# Designing a minibinder for a Parabacteroides glycosyltransferase

The target is a glycosyltransferase from Parabacteroides.

Target sequence: MNKIIHQIWIADSEDMMPCNLRILSNTWKKYNPDWDYHLWCSAEVESLLFSDFSDFYLLYKSVFTQRQRLNLAKYMILYLHGGLYVNLDTECFQSISPLFNDSQLFFTNQPKGHCDLLKIHPLLGNSFIGSTAKNVFWIFLLSQIEESIHNKTFFYGENNLGALKITRYLDYMKNHFTVSVFPSKKVMPVSQEEFKQYSLGLNTDIFYKKIKEAFCVHYFFL

Starting binder sequence: MKVDELIFPNEEEVKKNKEKGEHLHQLDRFPQQFESGDIVYVIIYSKGSSAKLKKFDLNGKDLGPITEEDKELVEKLEIERILD

This is the structural model for those sequences.
Amino acid sequence: MNKIIHQIWIADSEDMMPCNLRILSNTWKKYNPDWDYHLWCSAEVESLLFSDFSDFYLLYKSVFTQRQRLNLAKYMILYLHGGLYVNLDTECFQSISPLFNDSQLFFTNQPKGHCDLLKIHPLLGNSFIGSTAKNVFWIFLLSQIEESIHNKTFFYGENNLGALKITRYLDYMKNHFTVSVFPSKKVMPVSQEEFKQYSLGLNTDIFYKKIKEAFCVHYFFL
Amino acid sequence: MKVDELIFPNEEEVKKNKEKGEHLHQLDRFPQQFESGDIVYVIIYSKGSSAKLKKFDLNGKDLGPITEEDKELVEKLEIERILD
């Protein structure tokens, strides 16, 4: 897998990233100095679509919400470059290099609390995704999303282009790739509810214990 | 965007929390933002308090009291955030 960390700031091309998000993004560079780093803005993503995904470009601009476009950008970047995508609302605590091996795809389980809440077992995360470059899983995923729009064949959560799509289509395709799926305790150790409780000053000892043993955390605030 | 100034901490707030030695960039107001059409919902969490929900237009104007419909929508948007 290429040693590149990707983050995406989908906003007006001239907007400055907020200070707290810049501090979080800097933790990825701090602990992974041997990895290249790229922060993608809207103009760069549109340029990528125009040059490499031109058949998808009109659908991207005319049909999808900004949230859906963010999810699609992750998959396109991972197809073209490989490497690791991480959300902006994540904090890195140590080198993530030991997590990676010769697998073609890398995902994480979500915390048990999310699986229980949504009654989906397992549920994959969409905030920490690794891939080899030009992995055909991404082309398959994008084609299935496009087909679902044209055929109007929708399943529960069809408007979610993130975790539900990843979970569904990885399960369908899992025997075609070497895939690593991390336990949530390693890269997504706390649930949205646990972070909310921590933010209110509740259960802080449990929260600190969980993140202390993790490589990174997703805060679910963005 | 002007809404970003309402929901993200300024540099002074971030520096103050960093000086406390926090690994997390925890702020007294820990905003979550949800856009729905022309409305931006903001949830603020403060230690020792309950959560506060506010709504703004895209220019940062306070749109007044929170209704039960607003609360139901925000609960849905919180769940959708898990799936993003």

Every structure here is a computer model, and every effect on binding is predicted from those models rather than measured.

## Step 1: F30Q and R81Y

The starting binder is our first template. Its F30 touches target F195 and F221, while its R81 hydrogen-bonds to the backbone of target F221 and L222, near the like-charged R67. Would F30Q with R81Y change predicted binding?

Prediction: Yes, it weakens, so the template stays.

Q30 keeps its neighbours and hydrogen-bonds to target N20. Y81 rests against target R67 and L222 without the backbone bonds. Losing those bonds, or the ring at 30, may outweigh the relief of charge repulsion.

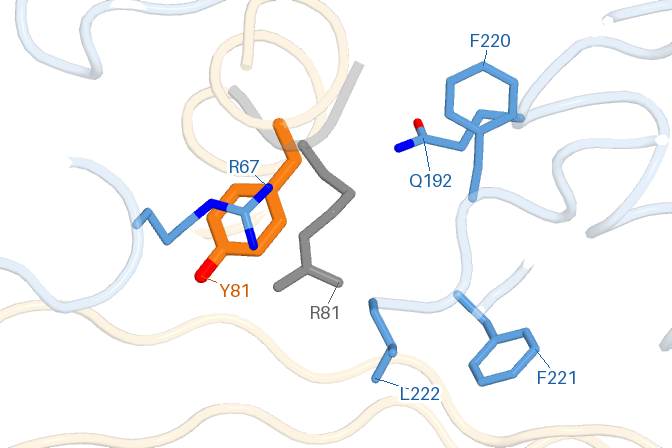
R81Y beside target R67, F221 and L222, with the old side chain gray, the new one orange and target residues blue. Here and below, any dashes link polar atoms that lie close in one sampled model; some don't hold up in repeat predictions, and the text doesn't count them.

## Step 2: L24M and G48N

Binder loop residue L24 lies against target Y198, F207, I211 and Y219, and binder G48 shares a backbone hydrogen bond with target L200. Does the L24M, G48N variant gain or lose predicted affinity?

Prediction: Neither; affinity is about the same, and the template is retained.

M24 moves to target N20, I23 and L24, while N48 only grazes target L200. The new packing may offset what is lost.

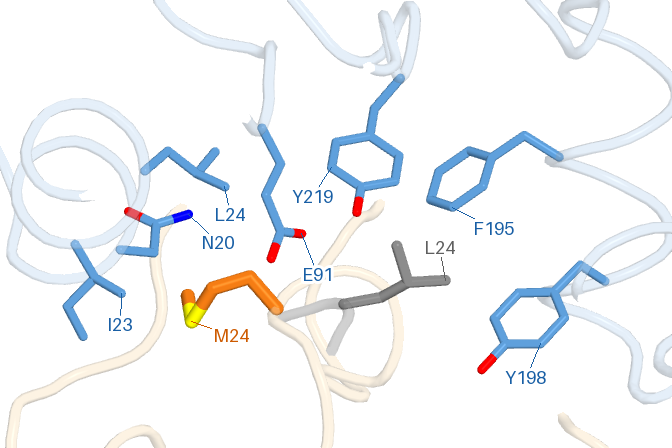
Binder L24M among target N20, I23, L24, Y198 and Y219.

## Step 3: V14L, Q26D and Y45F

The binder's helical V14 touches target C19 and I23, its loop residue Q26 meets target Y198, and its strand residue Y45 covers target K196, S199 and L200. Could V14L, Q26D and Y45F cost some modelled grip?

Prediction: No, the grip tightens, and all three enter the template.

L14 and F45 keep the same partners, D26 eases away from target Y198, and binder H23 gains a hydrogen bond to target E91. Better hydrophobic fit or a resettled loop could explain the gain.

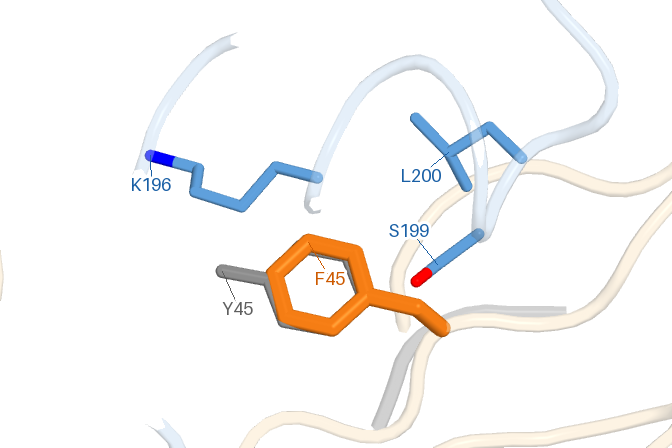
Y45F with target K196, S199 and L200.

## Step 4: K15E and H25Y

The binder's helical K15 has no stable partner. Its loop residue H25 nestles among target F93, F195, Y198, F207, I211 and Y219, hydrogen-bonding to the tyrosines. Do K15E and H25Y do anything to computed binding?

Prediction: Not really; the pair is neutral and is not kept.

E15 stays free. Y25 fills the same pocket and reaches target Y208, but loses the side-chain hydrogen bond to target Y219. Another flat ring can apparently serve here.

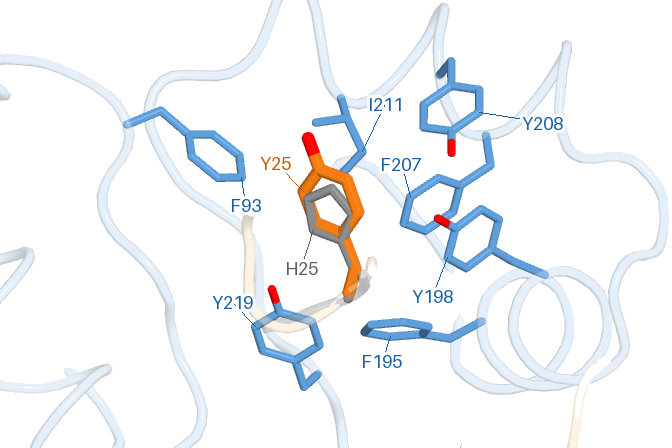
H25Y among target F93, Y198, F207, Y208 and Y219.

## Step 5: K18F and H25Y

Binder K18 sits on a helix with no lasting target contact, while H25 occupies the aromatic pocket. Is K18F with H25Y tolerated without loss of predicted affinity?

Prediction: No, affinity is lost, and the template stands.

The binder shifts, neither new residue holds the target, and binder M1 meets target F93, Y198 and F207 instead. Since Y25 fits in step 4, K18F or the combination is the likelier cause.

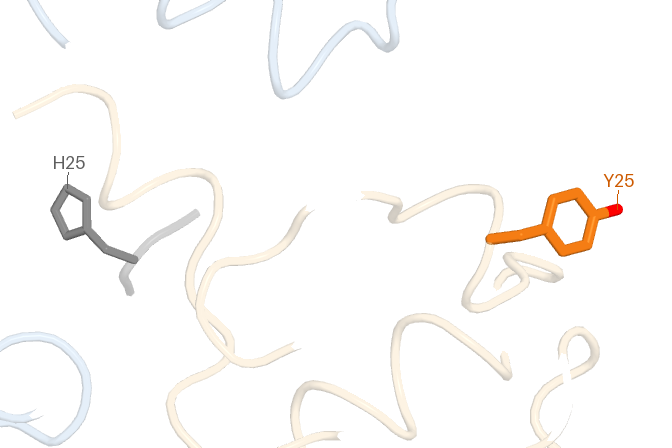
H25Y with the old binder overlaid on the new pose and no target residue near enough to draw.

## Step 6: F30K, P31V and F45E

On the binder's strands, F30 touches target F195, P31 brushes target F221, and F45 covers target K196, S199 and L200. Would F30K, P31V and F45E make the modelled binder hold any differently?

Prediction: Yes, far more weakly. None is carried forward.

K30 loses steady contact, V31 meets target S199, and E45 retains only target L200. Charged groups probably make poor replacements for rings on these largely nonpolar surfaces, and removing proline may also alter the backbone.

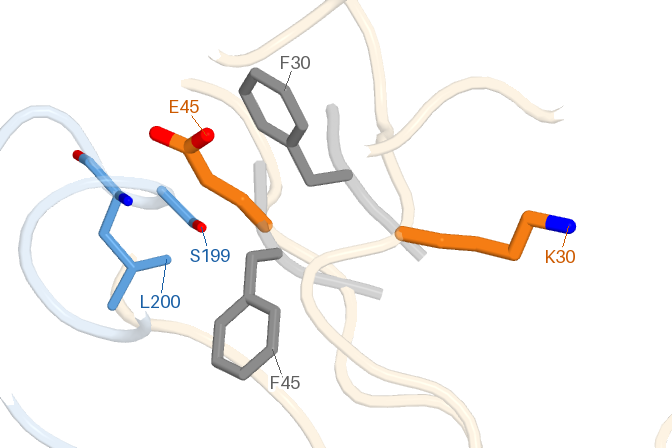
F45E and F30K near target S199 and L200, with the old binder overlaid on the new pose.

## Step 7: I7L and Q33I

The binder's helical I7 has no steady partner, and its strand residue Q33 skims target F221. Does predicted affinity rise or fall with I7L and Q33I?

Prediction: Neither; affinity is conserved, and the template is unchanged.

L7 remains free, and I33 forms a backbone hydrogen bond with target F221. Binder F8 meanwhile leaves target P18 and L222, so gains and losses may cancel.

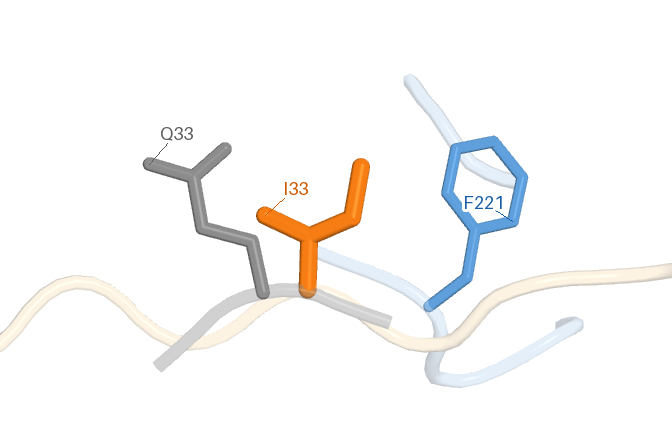
Q33I beside target F221.

## Step 8: F8M and Q33D

Binder loop residue F8 rests on target P18, N20 and L222, while Q33 just reaches target F221. Could F8M and Q33D loosen the predicted grip?

Prediction: Yes, it loosens greatly, and both are dropped.

Neither new residue keeps a stable contact, the binder repositions, and its H23 loses target E91. The phenylalanine ring may help seat the binder, though the added charge at 33 could also be responsible.

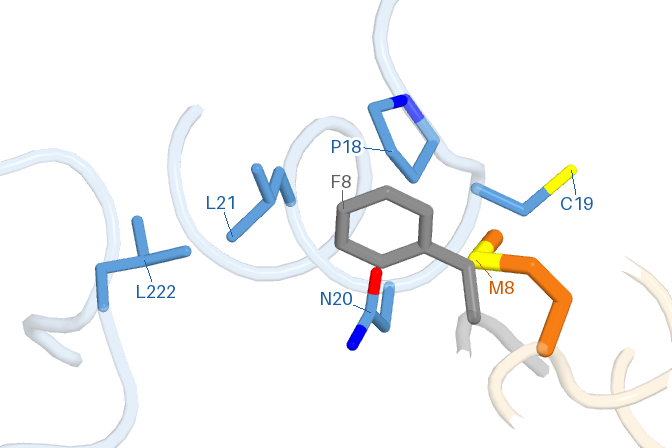
F8M near target P18, N20 and L222.

## Step 9: K15E and E22G

Binder K15 makes no lasting contact, and binder loop residue E22 sits at the edge of target E91. Do K15E and E22G affect computed binding at all?

Prediction: Yes, they strengthen it, and both join the template.

E15 stays free and G22 grazes target I23. Binder P9 gains target C19 and binder L24 gains target N20, although binder F8 and L14 lose some packing. Glycine may relax the loop while removing an acid near target E91, but its effect is not isolated.

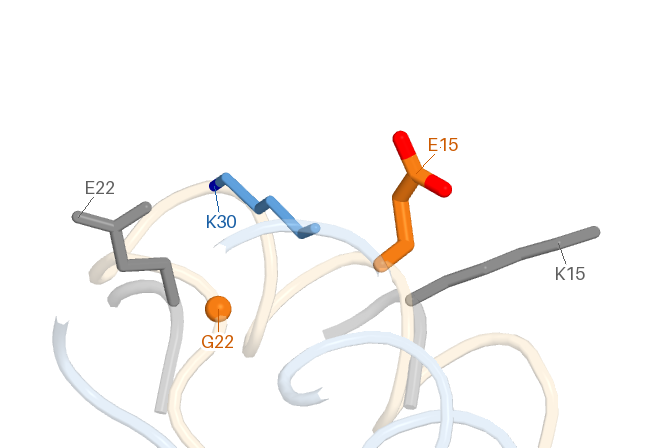
E22G and K15E with target K30.

## Step 10: F30L and E78D

Binder F30 now touches target F195 and S199. Binder E78, on the last helix, forms a salt bridge with target K196 and a backbone hydrogen bond to target Q192. Are F30L and E78D tolerated without loss of modelled affinity?

Prediction: No, affinity falls, so the template stays.

L30 contacts target F195 and F221. D78 keeps its bonds and adds a hydrogen bond to target Q192, which makes the missing ring at 30 the likelier cost.

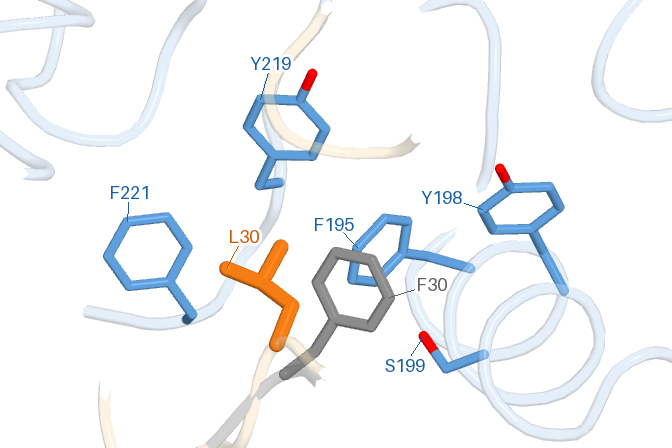
F30L among target F195, S199 and F221.

## Step 11: H25N, F45L and S49L

Binder H25 fills the aromatic pocket, F45 covers target K196, S199 and L200, and loop residue S49 brushes target L200. Would H25N, F45L and S49L alter predicted binding?

Prediction: Yes, it becomes much weaker, and none is kept.

The binder moves, N25 leaves the pocket, L45 holds only target S199, and L49 remains marginal. Removing both rings probably leaves too little surface to anchor this region.

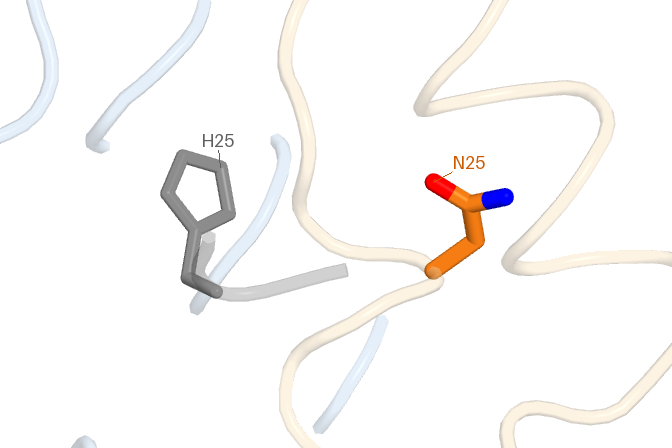
H25N with the old binder superimposed on the new pose and no target residue within drawing range.

## Step 12: F45D and I82F

Binder F45 lies across target K196, S199 and L200. On the binder's last helix, I82 touches target H114 and Q192, its backbone bonding to target Q110. Does the F45D, I82F variant gain or lose computed affinity?

Prediction: It loses a great deal, and the template stands.

F82 additionally reaches target L117, L118 and F220, but D45 has no stable partner. A short acid probably cannot replace the ring's packing, and the extra contacts at 82 need not be favorable.

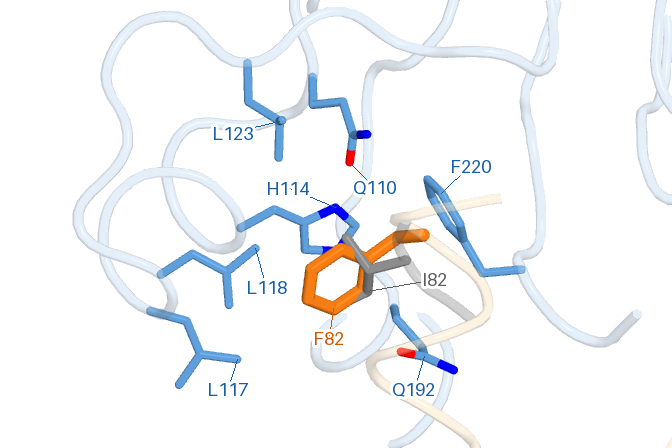
I82F among target H114, L117, L118, Q192 and F220.

## Step 13: L24F and A51M

Binder L24 now sits against target N20, L24, Y219 and F221, with a backbone hydrogen bond to target E91. Binder loop residue A51 skims target L200. Could L24F and A51M cost some predicted grip?

Prediction: Yes, the grip loosens, and neither is adopted.

Both positions keep their partners, but binder F8 and P9 lose target P18 and C19, respectively. The bulkier ring may nudge this region aside, though gains elsewhere leave the cause unclear.

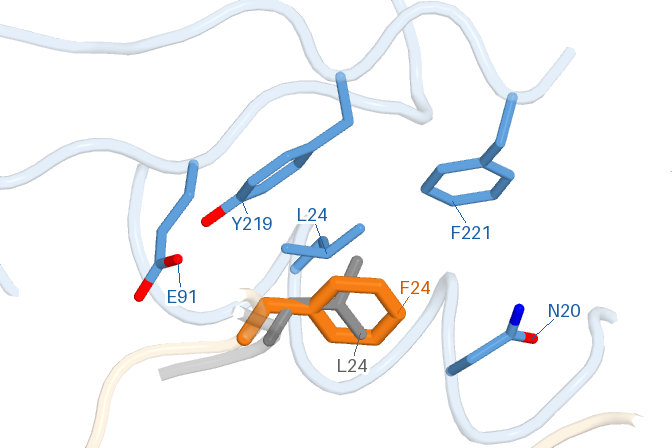
Binder L24F with target N20, L24, E91, Y219 and F221.

## Step 14: D26A and I82V

Binder D26 lightly contacts target Y198 and Y208, while I82 leans on target H114 and Q192. Do D26A and I82V do anything to modelled binding?

Prediction: Yes, they weaken it sharply. The template remains.

V82 keeps the same partners, but A26 has none, the binder shifts, and its L24 loses target N20, L24 and E91. Aspartate may help shape the loop, although a looser fit at 82 could contribute.

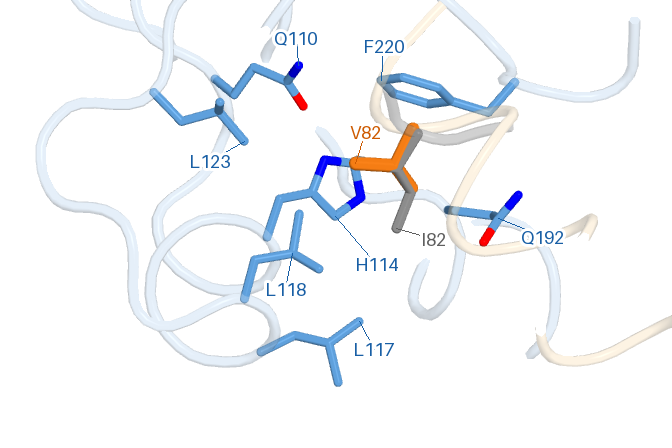
I82V near target Q110, H114 and Q192.

## Step 15: L24F and H25F

Binder L24 and H25 both touch target Y219, to which the histidine side chain also hydrogen-bonds. Are L24F and H25F tolerated without loss of predicted affinity?

Prediction: No, affinity drops, and both are set aside.

F24 loses target N20. F25 fills the pocket and adds target Y208, but its side chain cannot hydrogen-bond. That loss may matter, as may the bulk at 24 shared with step 13.

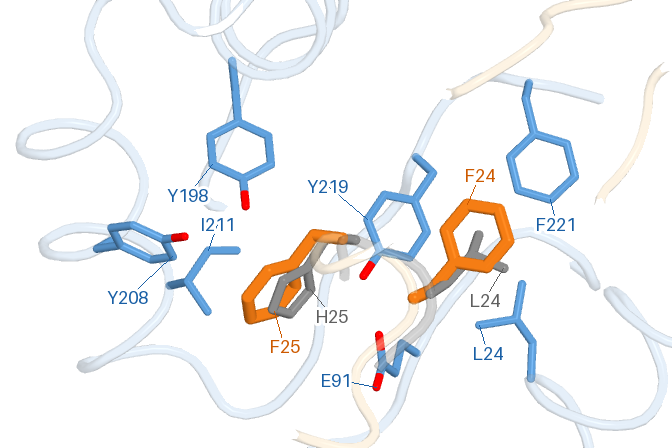
Binder H25F and L24F among target L24, Y198, Y208, Y219 and F221.

## Step 16: H25L and I82Q

Binder H25 hydrogen-bonds to target Y198 and Y219 in the pocket, and I82 contacts target Q110, H114 and Q192. Would H25L and I82Q leave computed binding any different?

Prediction: Yes, far weaker, so the template is retained.

L25 touches only target F195, Q82 scarcely reaches target Q192, and binder H23 loses target E91. Two anchors seem to suffer together, one losing its ring and the other its hydrophobic character.

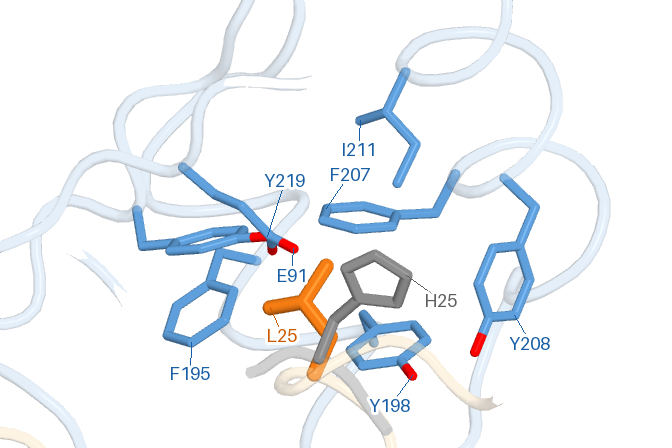
H25L near target F195, Y198, F207 and Y219.

## Step 17: I7L and E78D

Binder I7 now grazes target N20, while E78 bonds with target Q192 and K196. Do I7L and E78D raise or lower predicted affinity?

Prediction: They raise it, and both enter the template.

L7 stays peripheral. D78 preserves the salt bridge and adds a side-chain hydrogen bond to target Q192, so the shorter acid may fit better. Neither substitution is tested alone, but this result strengthens the suspicion that F30L is the burden in step 10.

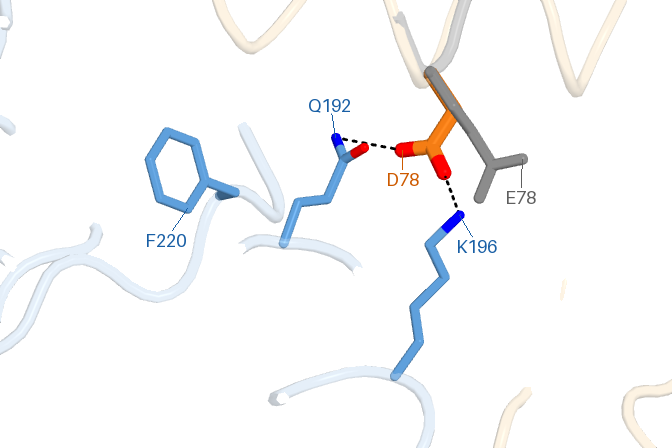
E78D with target Q192, K196 and F220.

## Step 18: G22A and L24I

Binder G22 brushes target I23, and binder L24 contacts target N20, L24, E91, Y219 and F221. Could G22A and L24I cost the binder some modelled grip?

Prediction: Yes, a large amount, and neither is kept.

A22 has no steady partner, I24 loses target F221 and the backbone bond to target E91, and binder H25 loses target F93. An added methyl at 22 and branching near the backbone at 24 may restrict the loop's shape.

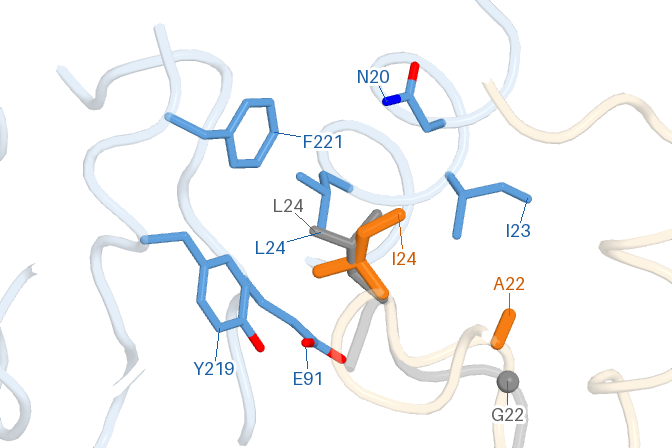
Binder L24I and G22A among target N20, I23, L24, E91, Y219 and F221.

## What this target wants from a binder

The best design comes from step 17. It carries I7L, V14L, K15E, E22G, Q26D, Y45F and E78D, and is predicted to bind far better than the start, with a confidently modelled interface.

Final binder sequence: MKVDELLFPNEEELEKNKEKGGHLHDLDRFPQQFESGDIVYVIIFSKGSSAKLKKFDLNGKDLGPITEEDKELVEKLDIERILD

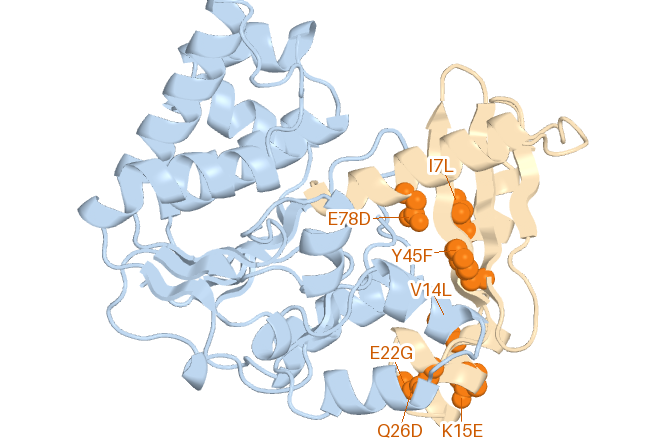
The final complex, with the target pale blue, the binder pale orange and side chains that differ from the start as orange spheres.

Because substitutions always come in groups, preferences at single positions are inferences. The predictions favor a binder loop with flexible G22, H23 bonding to target E91, leucine at 24 and aspartate at 26. Position 25 suits a polar ring among target F93, Y198, F207 and Y219: histidine serves, and tyrosine is tolerated in one of two settings.

On the binder's strands, the models favor phenylalanine at 30, against target F195, and at 45, across target K196, S199 and L200. Binder F8, P9 and L14 supply nonpolar packing around target P18, C19 and N20.

At the binder's far end, they favor an acid at 78 for target Q192 and K196, arginine at 81 for the backbone of target F221 and L222, and isoleucine at 82 beside target H114. Binder L83 sits among target leucines and binder D84 pairs with target R67, though neither is varied.

The predictions argue against charges at binder positions 30 and 45, removing the rings at 8, 25, 30 or 45, and phenylalanine or isoleucine at 24. Even small changes at 22 and 26 deserve caution, since residues that hardly touch the target may position those that do.